# Shaping a nanobody against TATA-box binding protein

The target is the TATA-box binding protein (TBP) of Candidatus Micrarchaeota, from a family that recognizes promoter DNA. The site is a largely hydrophobic face of β-strands, bordered by loops carrying polar and charged residues.

Target sequence: MVKAKNPKKVSKSKPVAKESVKERGNSSLDNPKINIQNIVVSADLHATIDLYSLSKDVKAVDYEPEQFPGAIFRVPESKAIILFKNGKMICTGSKTEKEVKEVLDYVSKVVSKFVVSLN

The binder is a 121-residue nanobody with the binding loops CDR1, CDR2 and CDR3.

Starting sequence: QVQLVESGGGSVQAGGSLRLSCAASGVTSDLLFEGWFRQAPGKQREFVAAILVADGDEYYADSVKGRFTITRDNAKNTMYLQMDSLKPEDTAVYYCNAMRMVGSTKFEFYWGQGTQVTVSS

Backbone model:
Amino acid sequence: MVKAKNPKKVSKSKPVAKESVKERGNSSLDNPKINIQNIVVSADLHATIDLYSLSKDVKAVDYEPEQFPGAIFRVPESKAIILFKNGKMICTGSKTEKEVKEVLDYVSKVVSKFVVSLN
Amino acid sequence: QVQLVESGGGSVQAGGSLRLSCAASGVTSDLLFEGWFRQAPGKQREFVAAILVADGDEYYADSVKGRFTITRDNAKNTMYLQMDSLKPEDTAVYYCNAMRMVGSTKFEFYWGQGTQVTVSS
Repeated sequence: MVKAKNPKKVSKSKPVAKESVKERGNSSLDNPKINIQNIVVSADLHATIDLYSLSKDVKAVDYEPEQFPGAIFRVPESKAIILFKNGKMICTGSKTEKEVKEVLDYVSKVVSKFVVSLN
Repeated sequence: QVQLVESGGGSVQAGGSLRLSCAASGVTSDLLFEGWFRQAPGKQREFVAAILVADGDEYYADSVKGRFTITRDNAKNTMYLQMDSLKPEDTAVYYCNAMRMVGSTKFEFYWGQGTQVTVSS
């Protein structure tokens, strides 16, 4: 079994860069509660992916290159993933860093058998 | 709720250059992707170039790599496509497009009206 080095770790470079504010105070009047609604993360698998084969074999994947150059995963229903042929990807819909990591792990597993080459 | 307006199309001879502009208005703060597609007469619309809004990553169709450059001016809320070394096969109507996430599982696409580019040999 060959593991791609560091494709999952790239996701941490931006997981909560957009989480600019964390709740820290005890006073509700001066420190409003913050509820993160959506984390958008870009990541790179460092691999070339056969998107056609992926979309044929994995029901949750839509790939219509005449409409959009990436494949779209809707898994789970509250989250979505956009994956490009060059291994770059966008994960949306996560609300925590833990959820981001779980989604990225899932994508790596699903995509692994459709890797054409490592970059 | 997003409106896109293209400009900058026209006619040039092969080897020439054009710069297309796409001005965006409406609710644009949550767009994920902005880009260009084109459609030649009798052909399906095809992807040309795009930029991921969050980090500025650029994506190009193989047929235009090295000749076309996509950029964005955030202050003007305008995207540009610089087209160099134009060929007759680049003749098409060029559409700018944008994509956002709606809720957590759907993506919504917005399209401009298109601008004609004609490259004569």

Nothing here is measured: the structures are computed, and each outcome is a model's judgement of the interface. Every substitution is in the binder, and each mutant is compared with its parent, the best design so far.

## Leu32Gln, Phe33Ala and Phe107Tyr

In CDR1, Leu32 grazes target Val40, and Phe33 lies against target Phe68 and Phe84. In CDR3, Phe107 covers target Ile72, Ala80 and Ile82. What happens when all three become less hydrophobic?

Prediction: The mutant scores above the start and becomes the parent. The binder shifts, with Tyr107 hydrogen-bonding to target Asp62, Ala33 still touching target Phe68, and Gln32 brushing target Ala80 and Thr92. The new hydroxyl and the reduced bulk may allow a better fit, though no substitution can take sole credit.

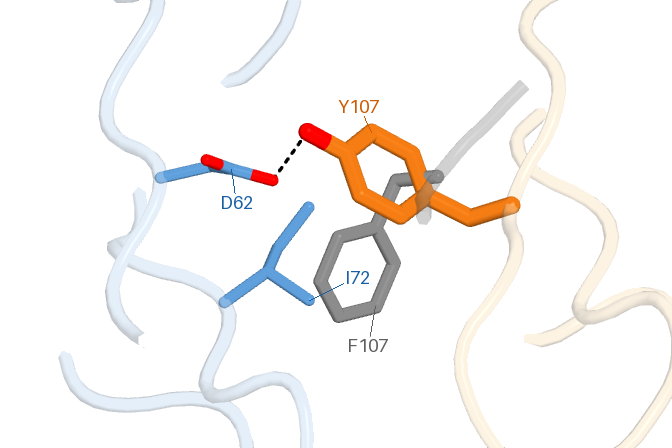
Phe107Tyr by target Asp62 and Ile72, with the old binder laid onto the new pose, the old side chain gray, the new orange and target residues blue. Each close-up shows one of several predicted models, with close polar atoms joined by dashes; only those that persist from model to model count as bonds in the text.

## Tyr59Trp and Thr105Trp

Tyr59 in CDR2 rests on target Phe84, while Thr105 in CDR3 skims target Arg74, Val75 and Pro76. How do two tryptophans fare?

Prediction: Binding is predicted to be far weaker. The binder cannot be placed reliably, so crowding by either large ring is only a guess.

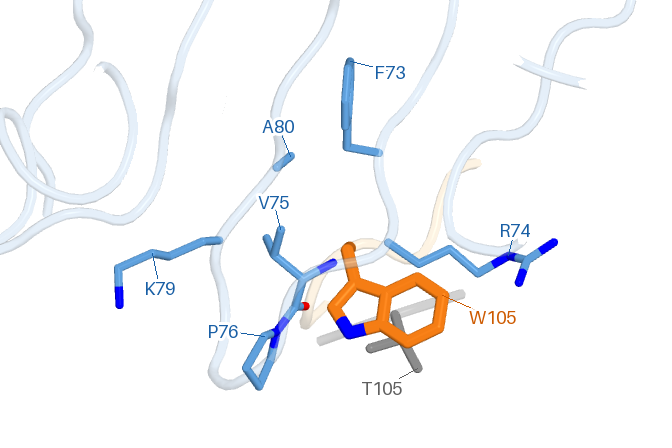
Thr105Trp beside target Arg74, Val75 and Pro76.

## Asn97His and Thr105Ile

Asn97 in CDR3 hydrogen-bonds to the backbone of target Gln67, and Thr105 skims target Arg74 through Pro76. What do histidine and isoleucine offer?

Prediction: This mutant scores below the parent. His97 keeps the hydrogen bond, and Ile105 still brushes target Arg74 and Val75. Such small contact changes leave the decline unexplained.

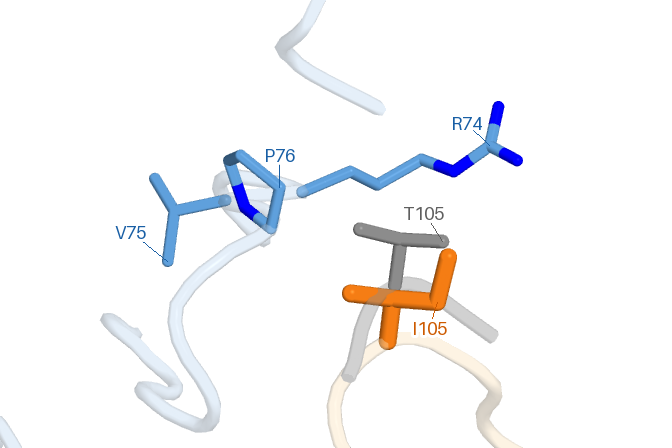
Thr105Ile with target Arg74, Val75 and Pro76.

## Ala50Trp and Asp57Ala

In CDR2, Ala50 just reaches target Pro69, and Asp57 grazes target Ser42. What comes of adding a ring and removing a charge?

Prediction: The mutant is predicted to bind worse. Trp50 spreads over target Phe68, Pro69 and Phe84, while Ala57 makes no lasting contact. Binder Asp55 leaves target Ile90, and binder Trp111 loses its hydrogen bond to target Gln67, so the local gain may cost fit elsewhere.

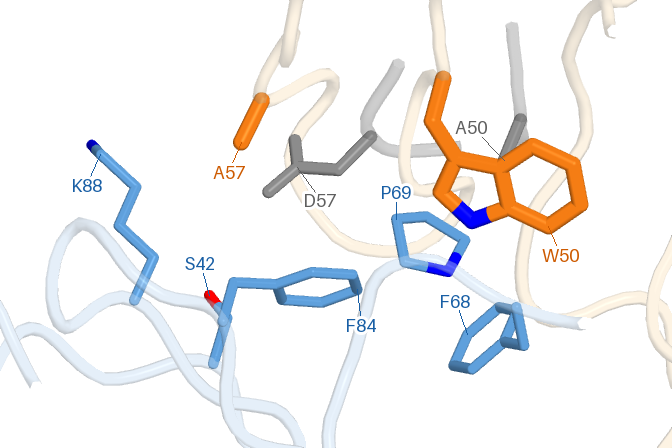
Ala50Trp and Asp57Ala with target Ser42, Phe68, Pro69 and Phe84.

## Leu52Glu and Ser104Arg

Leu52 in CDR2 sits among target Phe68, Phe84 and Ile90, and Ser104 in CDR3 meets target Pro76. What if both carry a charge?

Prediction: It scores far below the parent, with no dependable bound arrangement. Burying glutamate among hydrophobic side chains is a plausible cause, since it must shed water, but the arginine may contribute.

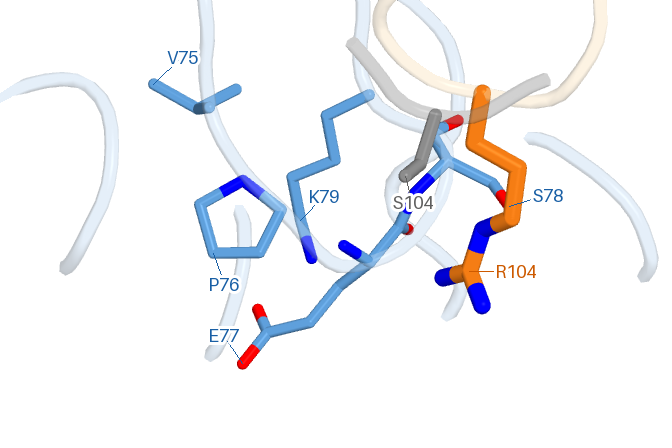
Ser104Arg, laid onto the parent's pose, beside target Val75 through Lys79.

## Ala54Met and Ser104Asn

Ala54 in CDR2 touches target Val40, and Ser104 lies against target Pro76. How do larger, uncharged side chains compare?

Prediction: Weaker binding is expected. Met54 adds target Ser42, and Asn104 moves to target Ser78. Despite gains elsewhere, binder Asp55 again leaves target Ile90 and binder Trp111 loses its hydrogen bond, suggesting that the added bulk disturbs the fit.

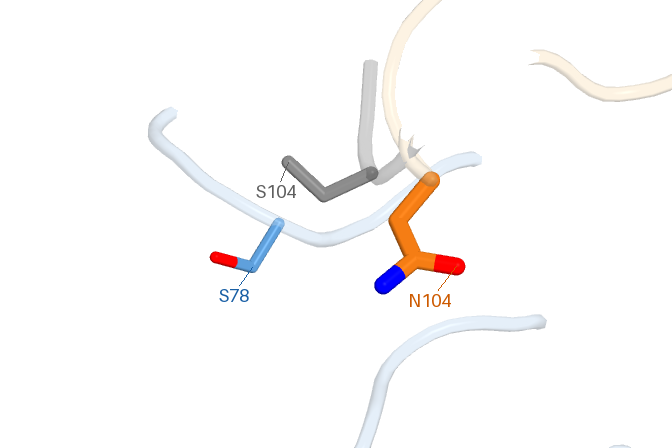
Ser104Asn near target Ser78, with the old binder laid onto the new pose.

## Met99Leu and Ser104Gly

Met99 in CDR3 contacts target Ile72, and Ser104 contacts target Pro76. What follows from branching one side chain and removing the other?

Prediction: The mutant is predicted to bind more tightly, and both substitutions carry forward. Leu99 spans target Phe68 and Ile72, and Gly104 forms a backbone-to-backbone hydrogen bond with target Val75. Binder Gln32 also settles on target Ala80, and binder Met101 on target Ile72. Glycine may free the loop to pair with the target, while leucine may suit the hydrophobic patch.

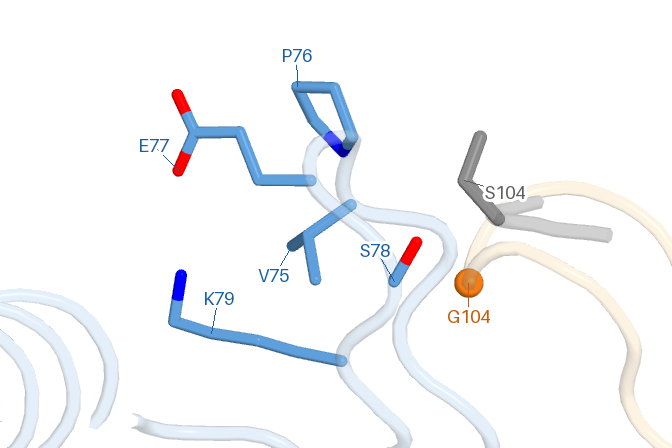
Ser104Gly alongside target Val75 through Lys79.

## Gln32Tyr and Phe109Met

Gln32 now touches target Ala80 and hydrogen-bonds to target Thr92. Phe109 in CDR3 leans on target Gln67 and Phe68. What if one position gains a ring and the other loses one?

Prediction: Modelled binding is far worse, and no trustworthy pose emerges. Tyrosine may be too large, or methionine may poorly replace a flat ring against target Phe68.

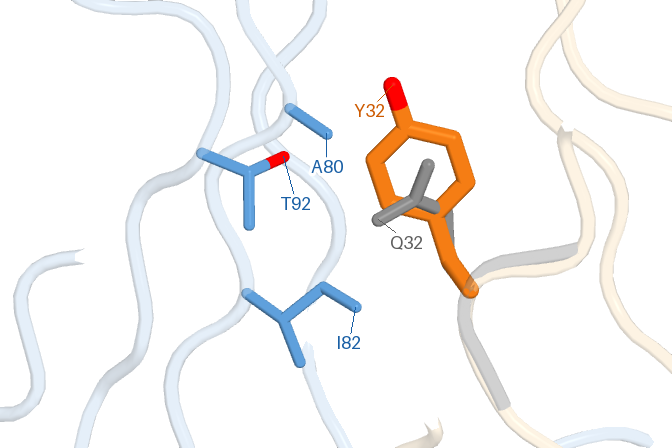
Gln32Tyr, laid onto the parent's pose, near target Ala80, Ile82 and Thr92.

## Ala33Gly, Ala54Leu and Met101Ile

Ala33 touches target Phe68, Ala54 meets target Val40, and Met101 in CDR3 lies on target Ile72 and Ala80. What does redistributing their bulk do?

Prediction: The mutant scores below the parent. In a shifted pose, Gly33 loses its contact, Leu54 stays on target Val40, and Ile101 trades target Ile72 for Ile82. The methyl of Ala33 may be a useful support, but its effect is not isolated.

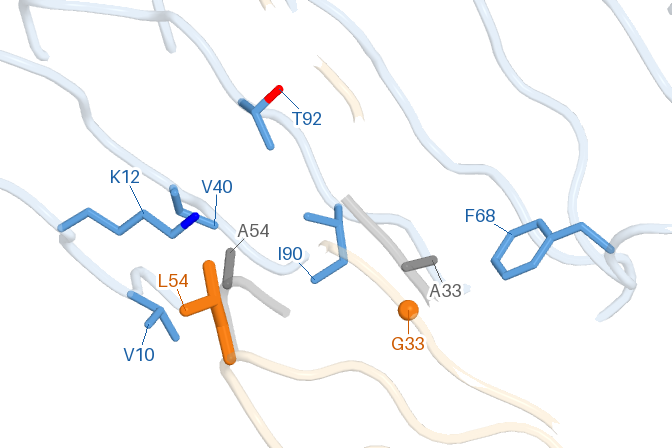
Ala54Leu and Ala33Gly with target Val40, Phe68, Ile90 and Thr92.

## Ser29Asp and Asp55Asn

Ser29 in CDR1 has no stable partner, and Asp55 in CDR2 rests against target Ile90. Does it matter which loop carries the negative charge?

Prediction: This mutant is predicted to bind better and becomes the parent. Asp29 stays free, while Asn55 keeps target Ile90 and hydrogen-bonds to target Ser42, although binder Arg45 and Gly103 lose hydrogen bonds to the target backbone. A neutral amide probably suits this partly hydrophobic spot, but Asp29 could also contribute.

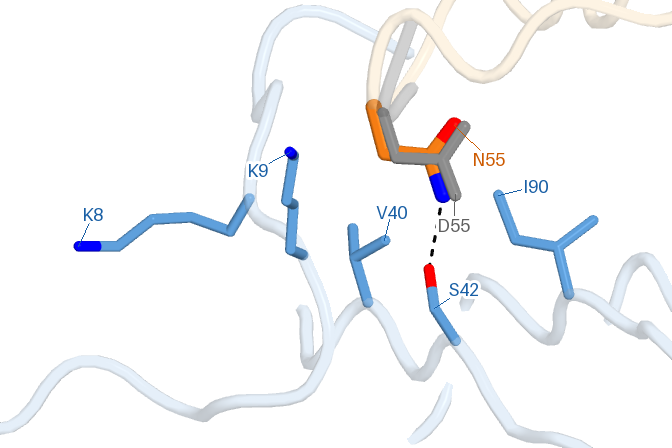
Asp55Asn among target Val40, Ser42 and Ile90.

## Leu52Thr and Met101Ile

Leu52 contacts target Phe84 and Ile90, and Met101 now spans target Ile72, Ala80 and Ile82. How do shorter, β-branched side chains do?

Prediction: The mutant scores about level with the parent, which stays. Thr52 gives up target Ile90 and Ile101 gives up target Ile72, perhaps cheaply because other binder residues cover both.

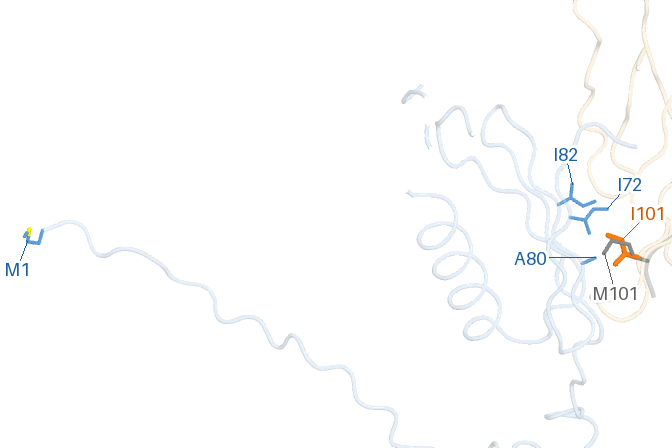
Met101Ile facing target Ile72, Ala80 and Ile82.

## Ala54Leu, Gly103Pro and Thr105Gly

Ala54 touches target Val40. In CDR3, Gly103 brushes target Ser78 and Lys79, and Thr105 now rests on target Val75 and Pro76. What if position 54 grows while CDR3 stiffens at one point and loosens at another?

Prediction: It is expected to bind more weakly. Leu54 keeps its contact, Pro103 has none, and Gly105 only grazes target Val75. Binder Gly104 loses its backbone hydrogen bond, possibly because the loop changes shape.

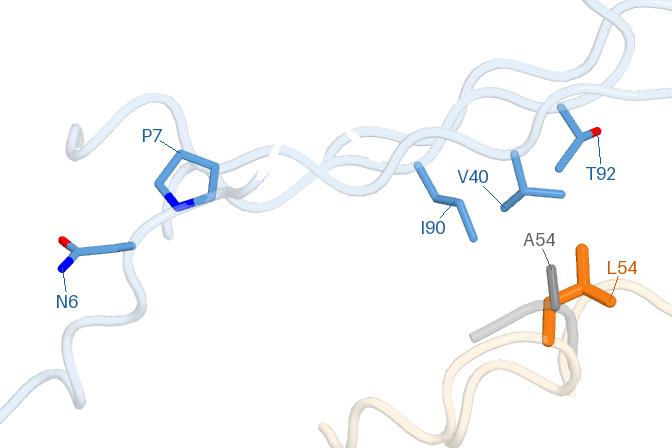
Ala54Leu near target Val40, Ile90 and Thr92.

## Ala54Leu, Met101Ile and Thr105Gly

Ala54 meets target Val40, Met101 covers target Ile72, Ala80 and Ile82, and Thr105 holds target Val75 and Pro76. How does this combination fare?

Prediction: It scores below the parent. Leu54 reaches target Ile90 as binder Asn55 leaves it, and Ile101 loses target Ile72. Gly105 takes over the backbone bond to target Val75, while binder Gly104 pairs with target Glu77. This slipped pairing may be less favorable.

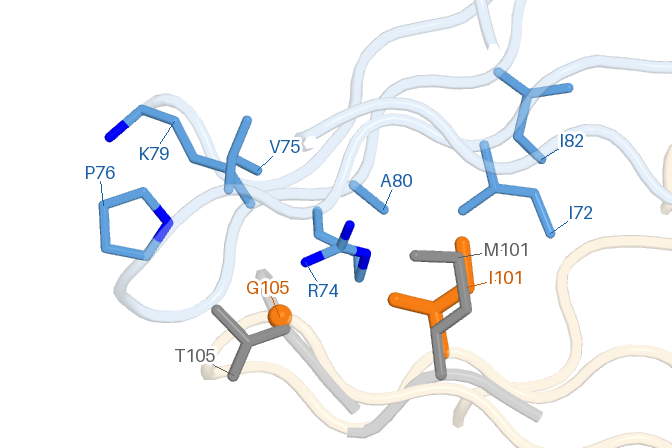
Met101Ile and Thr105Gly with target Ile72, Val75, Pro76, Ala80 and Ile82.

## Lys106Asp and Phe109Ile

Lys106 in CDR3 makes no lasting contact, and Phe109 lies on target Gln67 and Phe68. What do a charge reversal and an aliphatic side chain bring?

Prediction: Worse binding is computed. The binder shifts, Asp106 remains unengaged, and Ile109 loses target Phe68. Binder Gly104 and Trp111 lose their hydrogen bonds too. Together with the Phe109Met mutant, this suggests the ring matters, though neither changes position 109 alone.

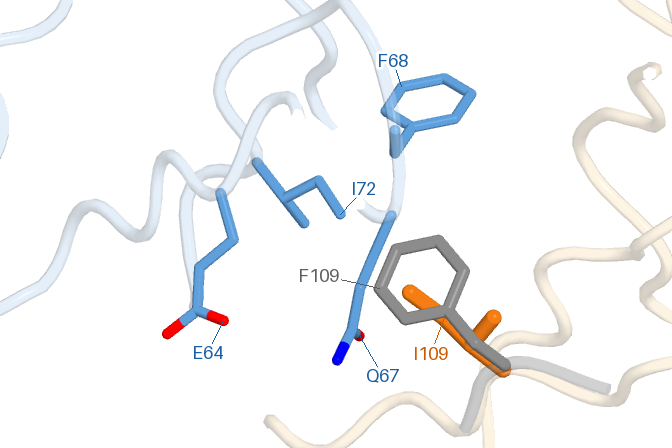
Phe109Ile beside target Glu64, Gln67, Phe68 and Ile72.

## Ala54Leu and Thr105Gly

Ala54 sits on target Val40, and Thr105 on target Val75 and Pro76. What does this pair of substitutions do without a third?

Prediction: The pair scores below the parent. Leu54 stays on target Val40, Gly105 takes the bond to target Val75 from binder Gly104, and binder Gln32 leaves target Ala80. These substitutions could therefore explain the earlier declines that include both, though their shares remain unknown.

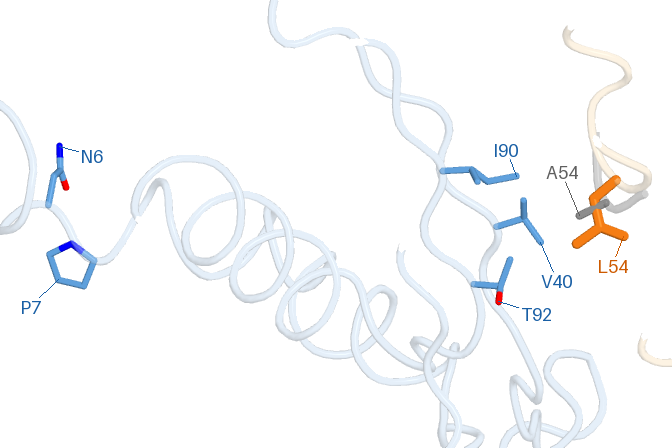
Ala54Leu with target Pro7, Val40, Ile90 and Thr92.

## Asp29Glu, Leu31Ile and Met101Ile

Asp29 and Leu31 in CDR1 have no persistent partners, while Met101 spans target Ile72, Ala80 and Ile82. Do three conservative substitutions register?

Prediction: Expected binding is essentially unchanged, and the parent is kept. Glu29 and Ile31 remain unengaged, and Ile101 retains target Ala80 and Ile82. Position 101 seems to accept either hydrophobic side chain.

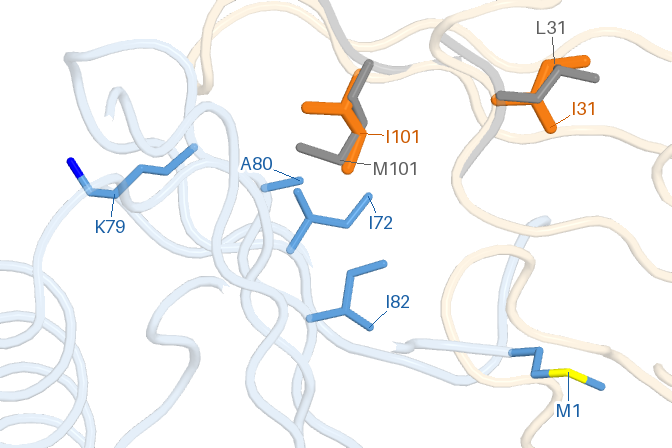
Met101Ile and Leu31Ile with target Ile72, Ala80 and Ile82.

## Asp30Gln, Gly103Asp and Tyr107Arg

Asp30 in CDR1 has no regular contact, and Gly103 skims target Ser78 and Lys79. Tyr107 hydrogen-bonds to target Asp62 and lies against target Ile72 and Arg74. What does rearranging the charges do?

Prediction: The mutant is predicted to bind more weakly. Gln30 stays free, and Asp103 grazes target Val75, Glu77 and Ser78. Arg107 forms salt bridges with target Asp62 and Glu64, but leaves target Ile72 and sits near positively charged target Arg74. Repulsion and lost packing may outweigh the bridges.

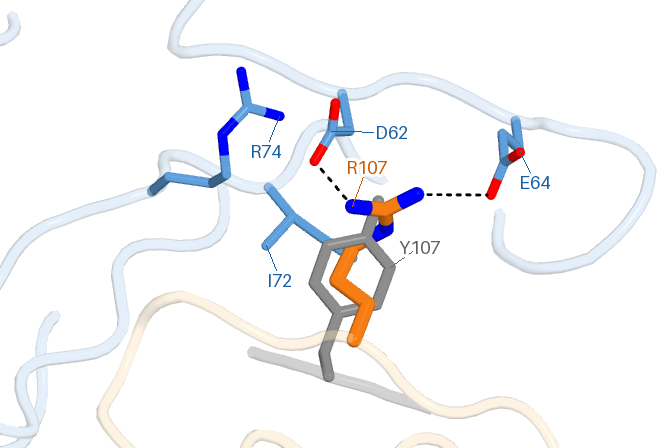
Tyr107Arg among target Asp62, Glu64, Ile72 and Arg74.

## What does this target want from a binder?

The best design carries Ser29Asp, Leu32Gln, Phe33Ala, Asp55Asn, Met99Leu, Ser104Gly and Phe107Tyr. It is predicted to bind far better than the start, with a confidently modelled interface.

Final sequence: QVQLVESGGGSVQAGGSLRLSCAASGVTDDLQAEGWFRQAPGKQREFVAAILVANGDEYYADSVKGRFTITRDNAKNTMYLQMDSLKPEDTAVYYCNALRMVGGTKYEFYWGQGTQVTVSS

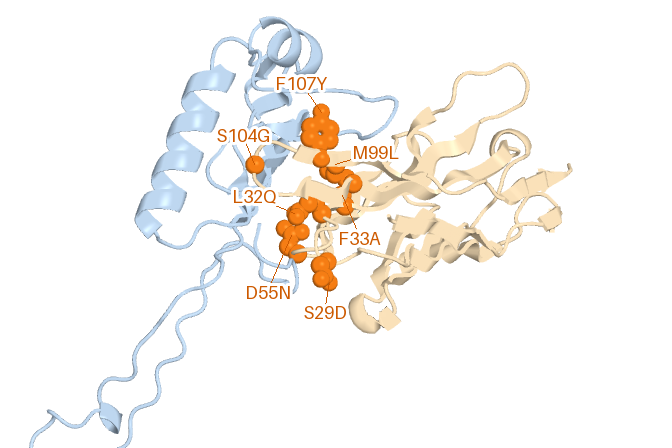
The final complex, with the target pale blue, the binder pale orange and side chains that differ from the start as orange spheres.

The predictions favor a hydrophobic center. Binder Ala33, Leu99 and Phe109 surround target Phe68, binder Leu52 and Tyr59 cover target Phe84, and methionine or isoleucine at binder position 101 covers target Ala80 and Ile82. The binder's framework residues Phe37, Phe47 and Trp111 support the target loop from Glu66 to Pro69.

At the rim they favor neutral hydrogen-bonding partners: binder Tyr107 for target Asp62, binder Asn55 for target Ser42, and binder Gly104 for the backbone of target Val75, with binder Thr105 packed alongside.

Because the substitutions come in groups, the warnings are inferences. The predictions argue against extra bulk at binder positions 32, 50 and 54, charge at 52 or 107, replacing Thr105, and losing the ring at 109. A new contact seems to help only when it outweighs what it displaces.